# Variants of a minibinder against a Petrotoga TPR protein

The target is the tetratricopeptide TPR_2 repeat protein from Petrotoga.

Target sequence: MSKELAYYYNQKANTMLEKGNYLNAASYYKKAISLLPEDPMFYHNIGVCYMLSEDYEKASKFLEIALEKGIDLDETNLYLAHSLYEIEKYEDILHLKEPQDGQNKINFLIIKSKAALKSGNNEVAKKIVSHLKISGYNSQELELIEKMI

Starting binder: SQEEEDEAEDRAFREHKRRLEKKLRRLQRKYERALREANEAVEAAESSGADASAARARAREVDLGPDSQRQILKVQWQLQFAIMMQAFRLARRQ

In silico complex, binder last:
């Protein structure tokens, strides 16, 4: 049936992605999408595929669709933030929902603080830095971000 | 045989993972060193009472540089994905 075939194409795409065959992987993810267009996982997967191939414009578009369709993965928000940062859509990052997972949340907040600096939103950057410090997180990257505020 | 194929898959995974981990450590050390040097330069300028503008400008080049964070993210993704794929293969063997 078409649902079973969609999952078959998704798994075939995953294998190609692991080997670095990004164009072929994307092709099979698109086949999965055409057969089962409401499964948000396929949009997440093709978005990651484009991110790894450094097509951040397409990555952001597909990761946004995965979120719109209700993907329940904190990684999707983190990956979208990275992709938007690379295409300099810093204000868009400031409006994204935060991941709930501890490390994914920390990584996301670091990106968001940098985006806040790049877009001139120093107050947002200050709040993020304070939050991370109070929670016990410290790193050379956080120290440098703080110095740039 | 299936056992030989499984062992070859596991060996290929371990070799692939090892290469990615080595690359990740190298990139992380390079980035951490650059971050540390930038922090130290800003602190030195501030401690001396000098204008730290030049040190902050150089620090922005490290933080916003095109290669270091992008490369680290890419390798981290490849490593996480390889681990997930191996977990899937092991589960499928059950």
């Amino acid at each position: 049936m078409s649902k079973e075939l969609a999952y078959y194409y998704n798994q075939k795409a995953n294998t190609m992605l692991e080997k670095g065959n990004y164009l072929n992987a994307a092709s099979y993810y698109k086949k999965a999408i055409s057969l089962l267009p409401e499964d948000p996982m396929f949009y997440h997967n093709i978005g990651v595929c484009y991110m790894l191939s450094e097509d951040y414009e397409k990555a952001s578009k597909f990761l946004e669709i995965a979120l719109e369709k209700g993907i329940d993965l904190d990684e999707t928000n983190l990956y979208l933030a990275h992709s938007l940062y690379e295409i300099e859509k810093y204000e868009d990052i400031l409006h994204l929902k935060e991941p709930q997972d501890g490390q994914n949340k920390i990584n996301f907040l670091i990106i968001k603080s940098k985006a806040a600096l790049k877009s001139g939103n120093n107050e947002v950057a200050k709040k993020i830095v304070s939050h991370l410090k109070i929670s016990g997180y410290n790193s050379q990257e956080l120290e440098l971000i703080e110095k740039m505020i | 045989s299936q056992e030989e194929e499984d062992e070859a898959e596991d060996r290929a995974f371990r070799e692939h993972k090892r290469r990615l981990e080595k690359k990740l450590r190298r990139l992380q050390r390079k980035y951490e060193r650059a971050l540390r040097e930038a922090n130290e330069a800003v602190e030195a300028a501030e401690s001396s009472g000098a204008d730290a503008s030049a040190a902050r400008a150089r620090a922005r080049e490290v933080d916003l540089g095109p290669d270091s964070q992008r490369q680290i993210l890419k390798v981290q993704w490849q490593l996480q994905f390889a681990i997930m794929m191996q977990a899937f293969r092991l589960a499928r063997r059950q």

All structures and binding effects described here are predicted by computation, and none has been measured.

1. The first mutant combines A82L and R89L in the binder's third helix, where A82 grazes target E18 and R89 forms a salt bridge with it. The pair is predicted to bind worse, and the starting binder remains the working design. L82 rests against E18, L89 has no steady partner, and binder Q78 loses its hydrogen bond to target Y22. Replacing a carboxylate's counter-charge with hydrocarbon is a likely cost, though neither change is tested alone.

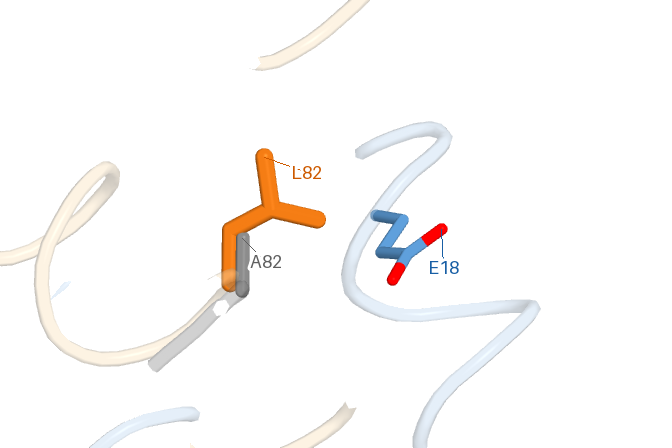
A82L beside target E18, with the old binder laid onto the new pose; in close-ups the old side chain is gray, the new one orange and target residues blue. Here and below, any dashes link polar atoms that lie close in one sampled model; the description keeps to bonds found in a majority of the models.

2. A82K puts lysine in place of the same alanine at the edge of target E18. The change is predicted to be neutral and is not kept. K82 makes a salt bridge with E18, which may add little because binder R89 already pairs with that charge.

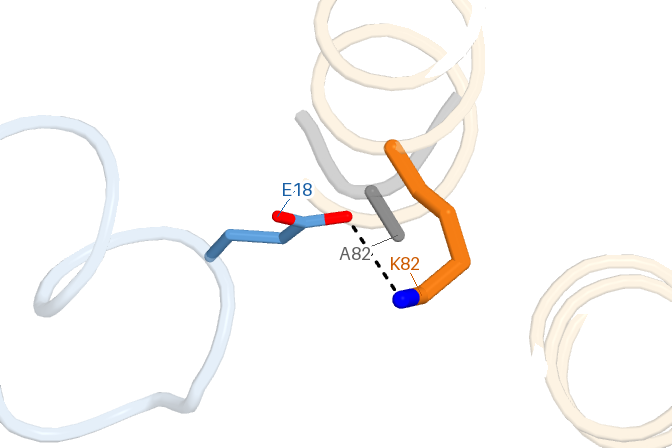
A82K with target E18.

3. In the second helix, A59E replaces an alanine that lies against target L144. Predicted affinity falls sharply. The mutant cannot be placed reliably on the target, so its contacts are unknown, but burying a carboxylate against leucine would plausibly be costly.

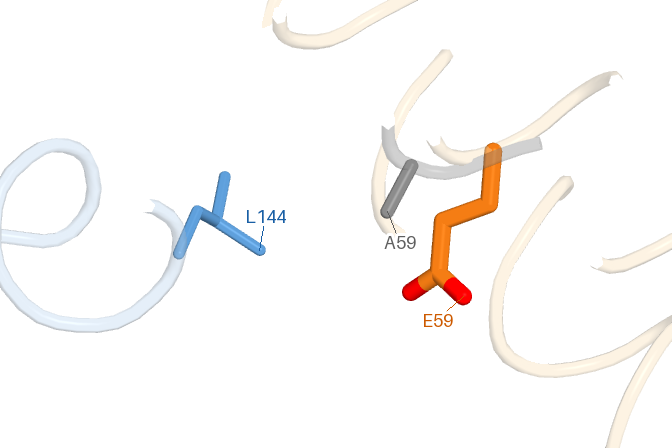
A59E with target L144.

4. W77Q changes a third-helix tryptophan that touches target M51, L52 and Y79. This mutant underperforms in silico. Glutamine reaches the same residues, so the likely difficulty is chemical: a polar amide is a poor partner for a largely hydrophobic patch.

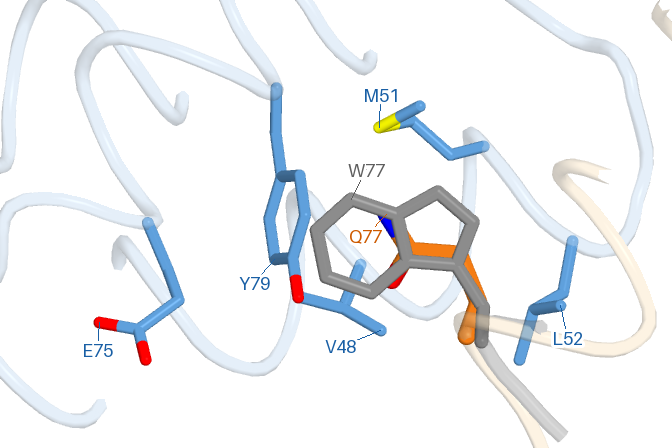
W77Q among target V48, M51, L52, E75 and Y79.

5. N39V alters a first-helix asparagine that hydrogen-bonds to the target backbone at Q140 and L144 and to the side chains of Q140 and K147. The mutant is predicted to bind more weakly. Valine sits against target E143, L144 and K147, but its side chain cannot form hydrogen bonds. That loss probably outweighs a new salt bridge from binder E46 to target K147.

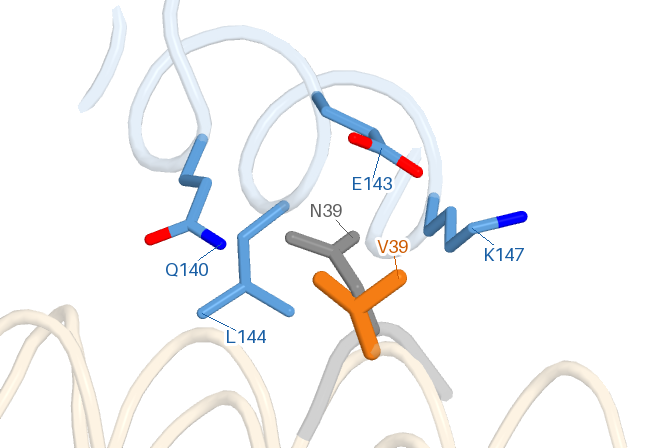
N39V with target Q140, E143, L144 and K147.

6. Late in the third helix, F88H exchanges a ring that leans on target Q11. Predicted affinity is about the same, and the change is set aside. Histidine only brushes Q11, suggesting that this contact matters little, although contacts elsewhere also shift.

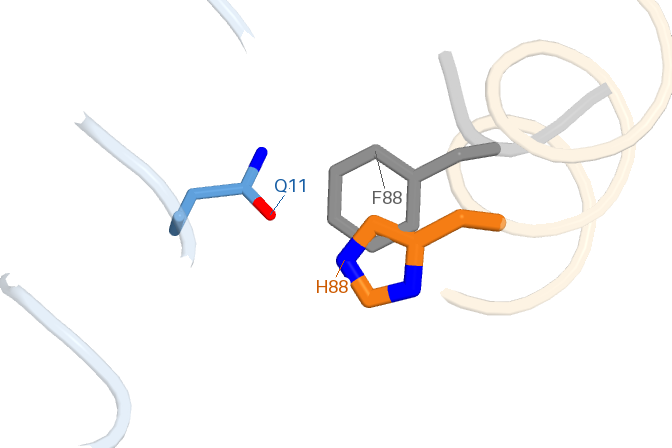
F88H beside target Q11.

7. N39E returns to the asparagine that hydrogen-bonds to target Q140, L144 and K147. It is predicted to be strongly deleterious. Glutamate keeps a hydrogen bond to Q140 and gains a salt bridge with K147, yet the bonds to the target backbone disappear. Like valine, it has no side-chain donor, and its charge near target E143 may explain the larger penalty.

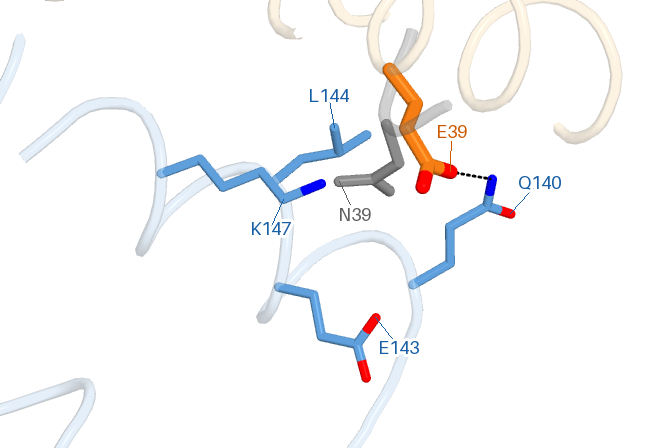
N39E with target Q140, E143, L144 and K147.

8. D63L replaces a second-helix aspartate that forms a salt bridge with target K114, touches M148 and lies near the like charge of E141. The mutant is predicted to bind better and becomes the working design. Leucine nestles against target K114, L144 and I145 while its backbone hydrogen-bonds to K114, and binder Y31 also gains a bond to that lysine. Relief of repulsion and added hydrophobic contact appear to be worth more than the salt bridge.

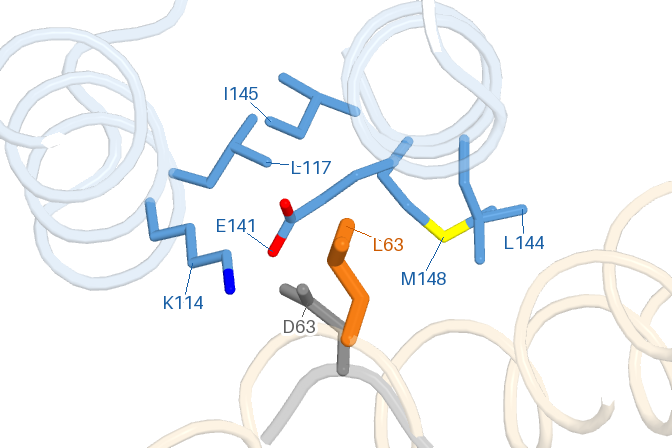
D63L among target K114, L117, E141, L144, I145 and M148.

9. R56W and L63Y come together in the second helix. Binder R56 hydrogen-bonds to the backbone of target K147 and touches M148, while L63 meets target K114, L144 and I145. Predicted affinity falls relative to the working design. W56 lies on K147 and M148 without the backbone bond, and Y63 extends to target E141 and M148, but binder Y31 and N39 lose their bonds to target K114 and the Q140 backbone, respectively. The larger rings may disturb nearby polar contacts, though their separate effects are unknown.

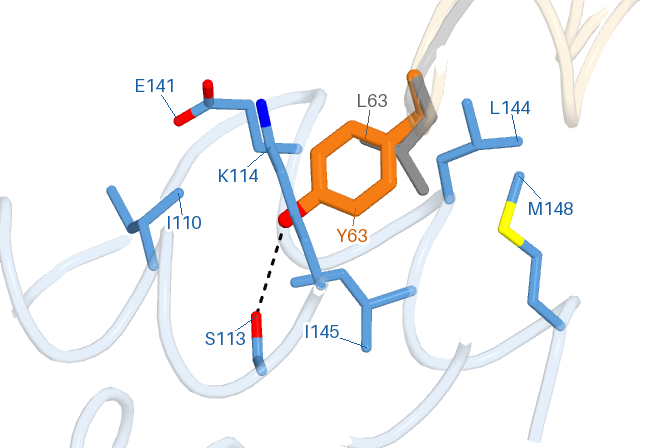
L63Y with target I110, S113, K114, E141, L144, I145 and M148.

10. R60P removes a second-helix arginine that hydrogen-bonds to the backbone of target L117 and rests on M148. The change is predicted to be deleterious. Proline retains only the M148 contact, and binder R56 loses its hold on target K147 and M148. Lacking a backbone amide hydrogen, proline probably distorts this stretch of helix.

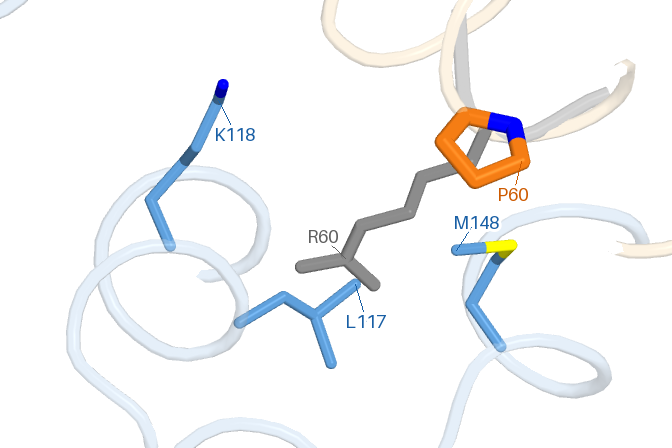
R60P with target L117, K118 and M148.

11. A59L and W77A alter separate sites: binder A59 touches target L144 and M148, while W77 now touches target L17, V48, L52 and Y79. The mutant outperforms the working design in silico, and both changes are carried forward with D63L. L59 meets the same partners with a larger nonpolar surface, and binder L35 and L63 gain contacts with L144 and M148, respectively. A77 keeps only Y79. Fuller packing around L144 and M148 could explain the gain, but neither change can be credited alone.

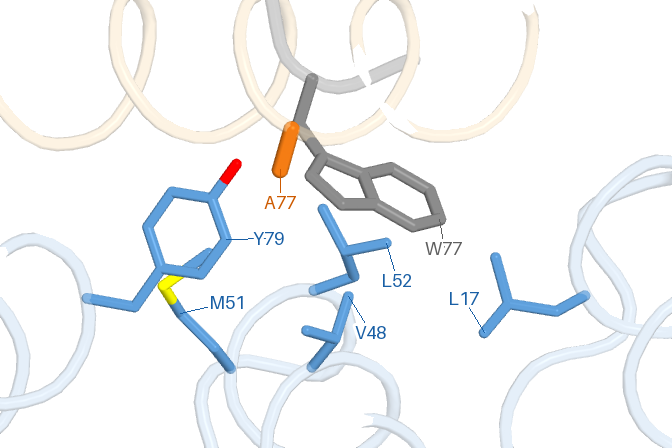
W77A with target L17, V48, M51, L52 and Y79.

12. F81H changes a third-helix phenylalanine lying across target N14, L17 and E18. The mutant is predicted to bind about as well as the working design and is not adopted. Histidine preserves those contacts and adds a hydrogen bond to the N14 backbone, while binder R89 loses its salt bridge with E18. Gain and loss may cancel.

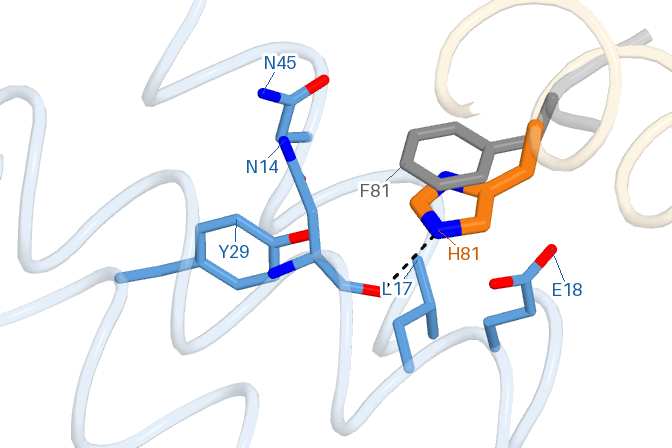
F81H among target N14, L17, E18, Y29 and N45.

13. L35Y and R60E replace a first-helix leucine set against target E141 and L144 and an arginine that now only skims target L117 and M148. Together they are predicted to be neutral, and neither is kept. Y35 hydrogen-bonds to E141 and E60 rests on M148, but binder Y31 loses its bonds to target K114 and E141. One tyrosine seems to take over part of the other's role without net benefit.

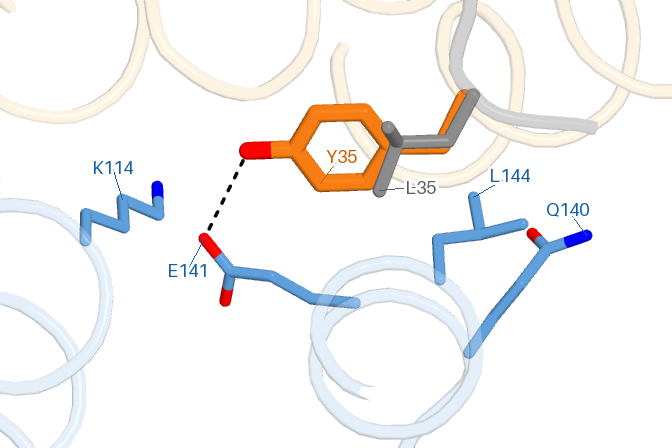
L35Y with target K114, Q140, E141 and L144.

14. P66S and R92Q lie at opposite ends of the third helix, where P66 contacts target E86 and R92 scarcely reaches target Q11. Predicted affinity holds level, and the working design stands. Serine hydrogen-bonds to E86 and touches target Y85, while Q92 finds no lasting partner. The new bond may merely replace one with water.

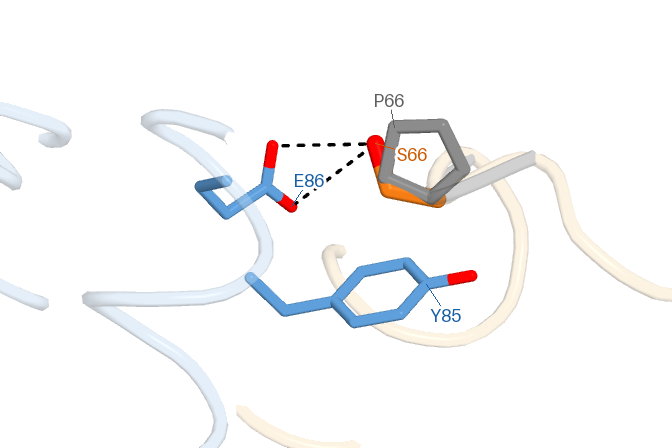
P66S beside target Y85 and E86.

15. E32D shortens a first-helix glutamate in marginal contact with target Q140. It performs comparably in silico and is not retained. D32 hydrogen-bonds to Q140 through the binder backbone, so side-chain length probably matters little here.

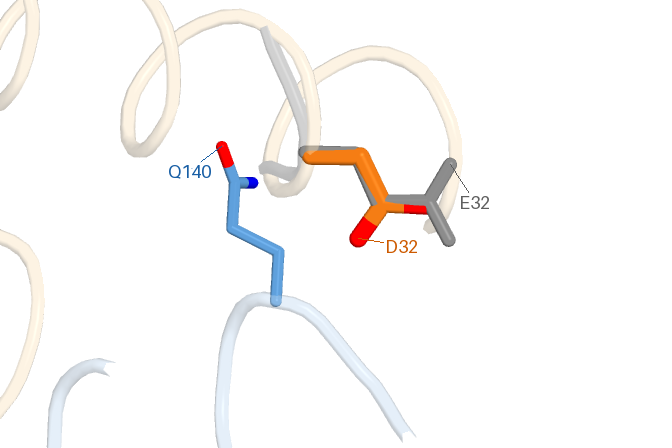
E32D beside target Q140.

16. H16N and R36Y change first-helix residues that lightly touch target E18 and Q140, respectively. Predicted binding is essentially unchanged, and neither is kept. N16 makes no stable contact, while the backbones of binder Y36 and E32 hydrogen-bond to Q140. Both altered side chains appear to be peripheral.

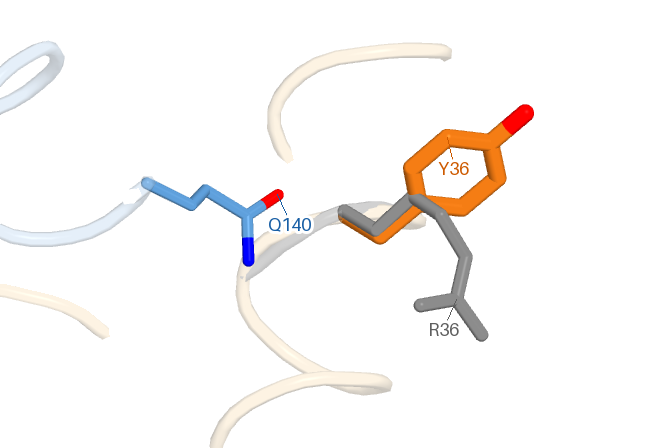
R36Y beside target Q140.

The best design overall is mutant 11, which carries A59L, D63L and W77A. Its interface is modelled with confidence, and it is predicted to bind far more tightly than the starting binder.

Final binder: SQEEEDEAEDRAFREHKRRLEKKLRRLQRKYERALREANEAVEAAESSGADASAARARLREVLLGPDSQRQILKVQAQLQFAIMMQAFRLARRQ

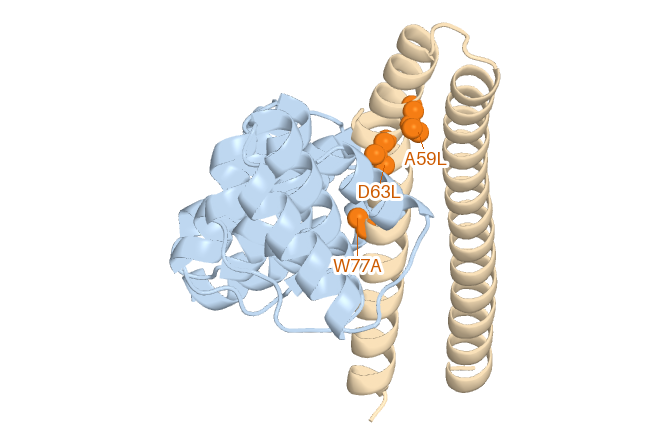
The final complex, with the target pale blue, the binder pale orange and the side chains that differ from the start as orange spheres.

The predictions favor aliphatic side chains against the target patch formed by L144, I145 and M148. Leucines at binder positions 35, 59 and 63 cover it, with the clearest evidence at 63. Around the patch they favor specific polar partners: binder Y31 bonds to target K114 and E141, and asparagine at 39 outperforms valine and glutamate in silico, although the final model shows it only resting against L144.

Along the third helix, binder L73 and A77 meet target Y79, and binder F81 and M85 lie over target N14 and E18. Histidine also serves at 81, and tryptophan at 77 is dispensable, at least alongside A59L. Basic residues at binder positions 70, 74 and 89 pair with target E86, E54 and E18, respectively.

The predictions disfavor acidic residues at binder positions 39, 59 and 63, proline at 60 and glutamine at 77, as well as large aromatics together at 56 and 63 or leucines together at 82 and 89. Extra polar contacts at the margins of the interface bring little predicted benefit.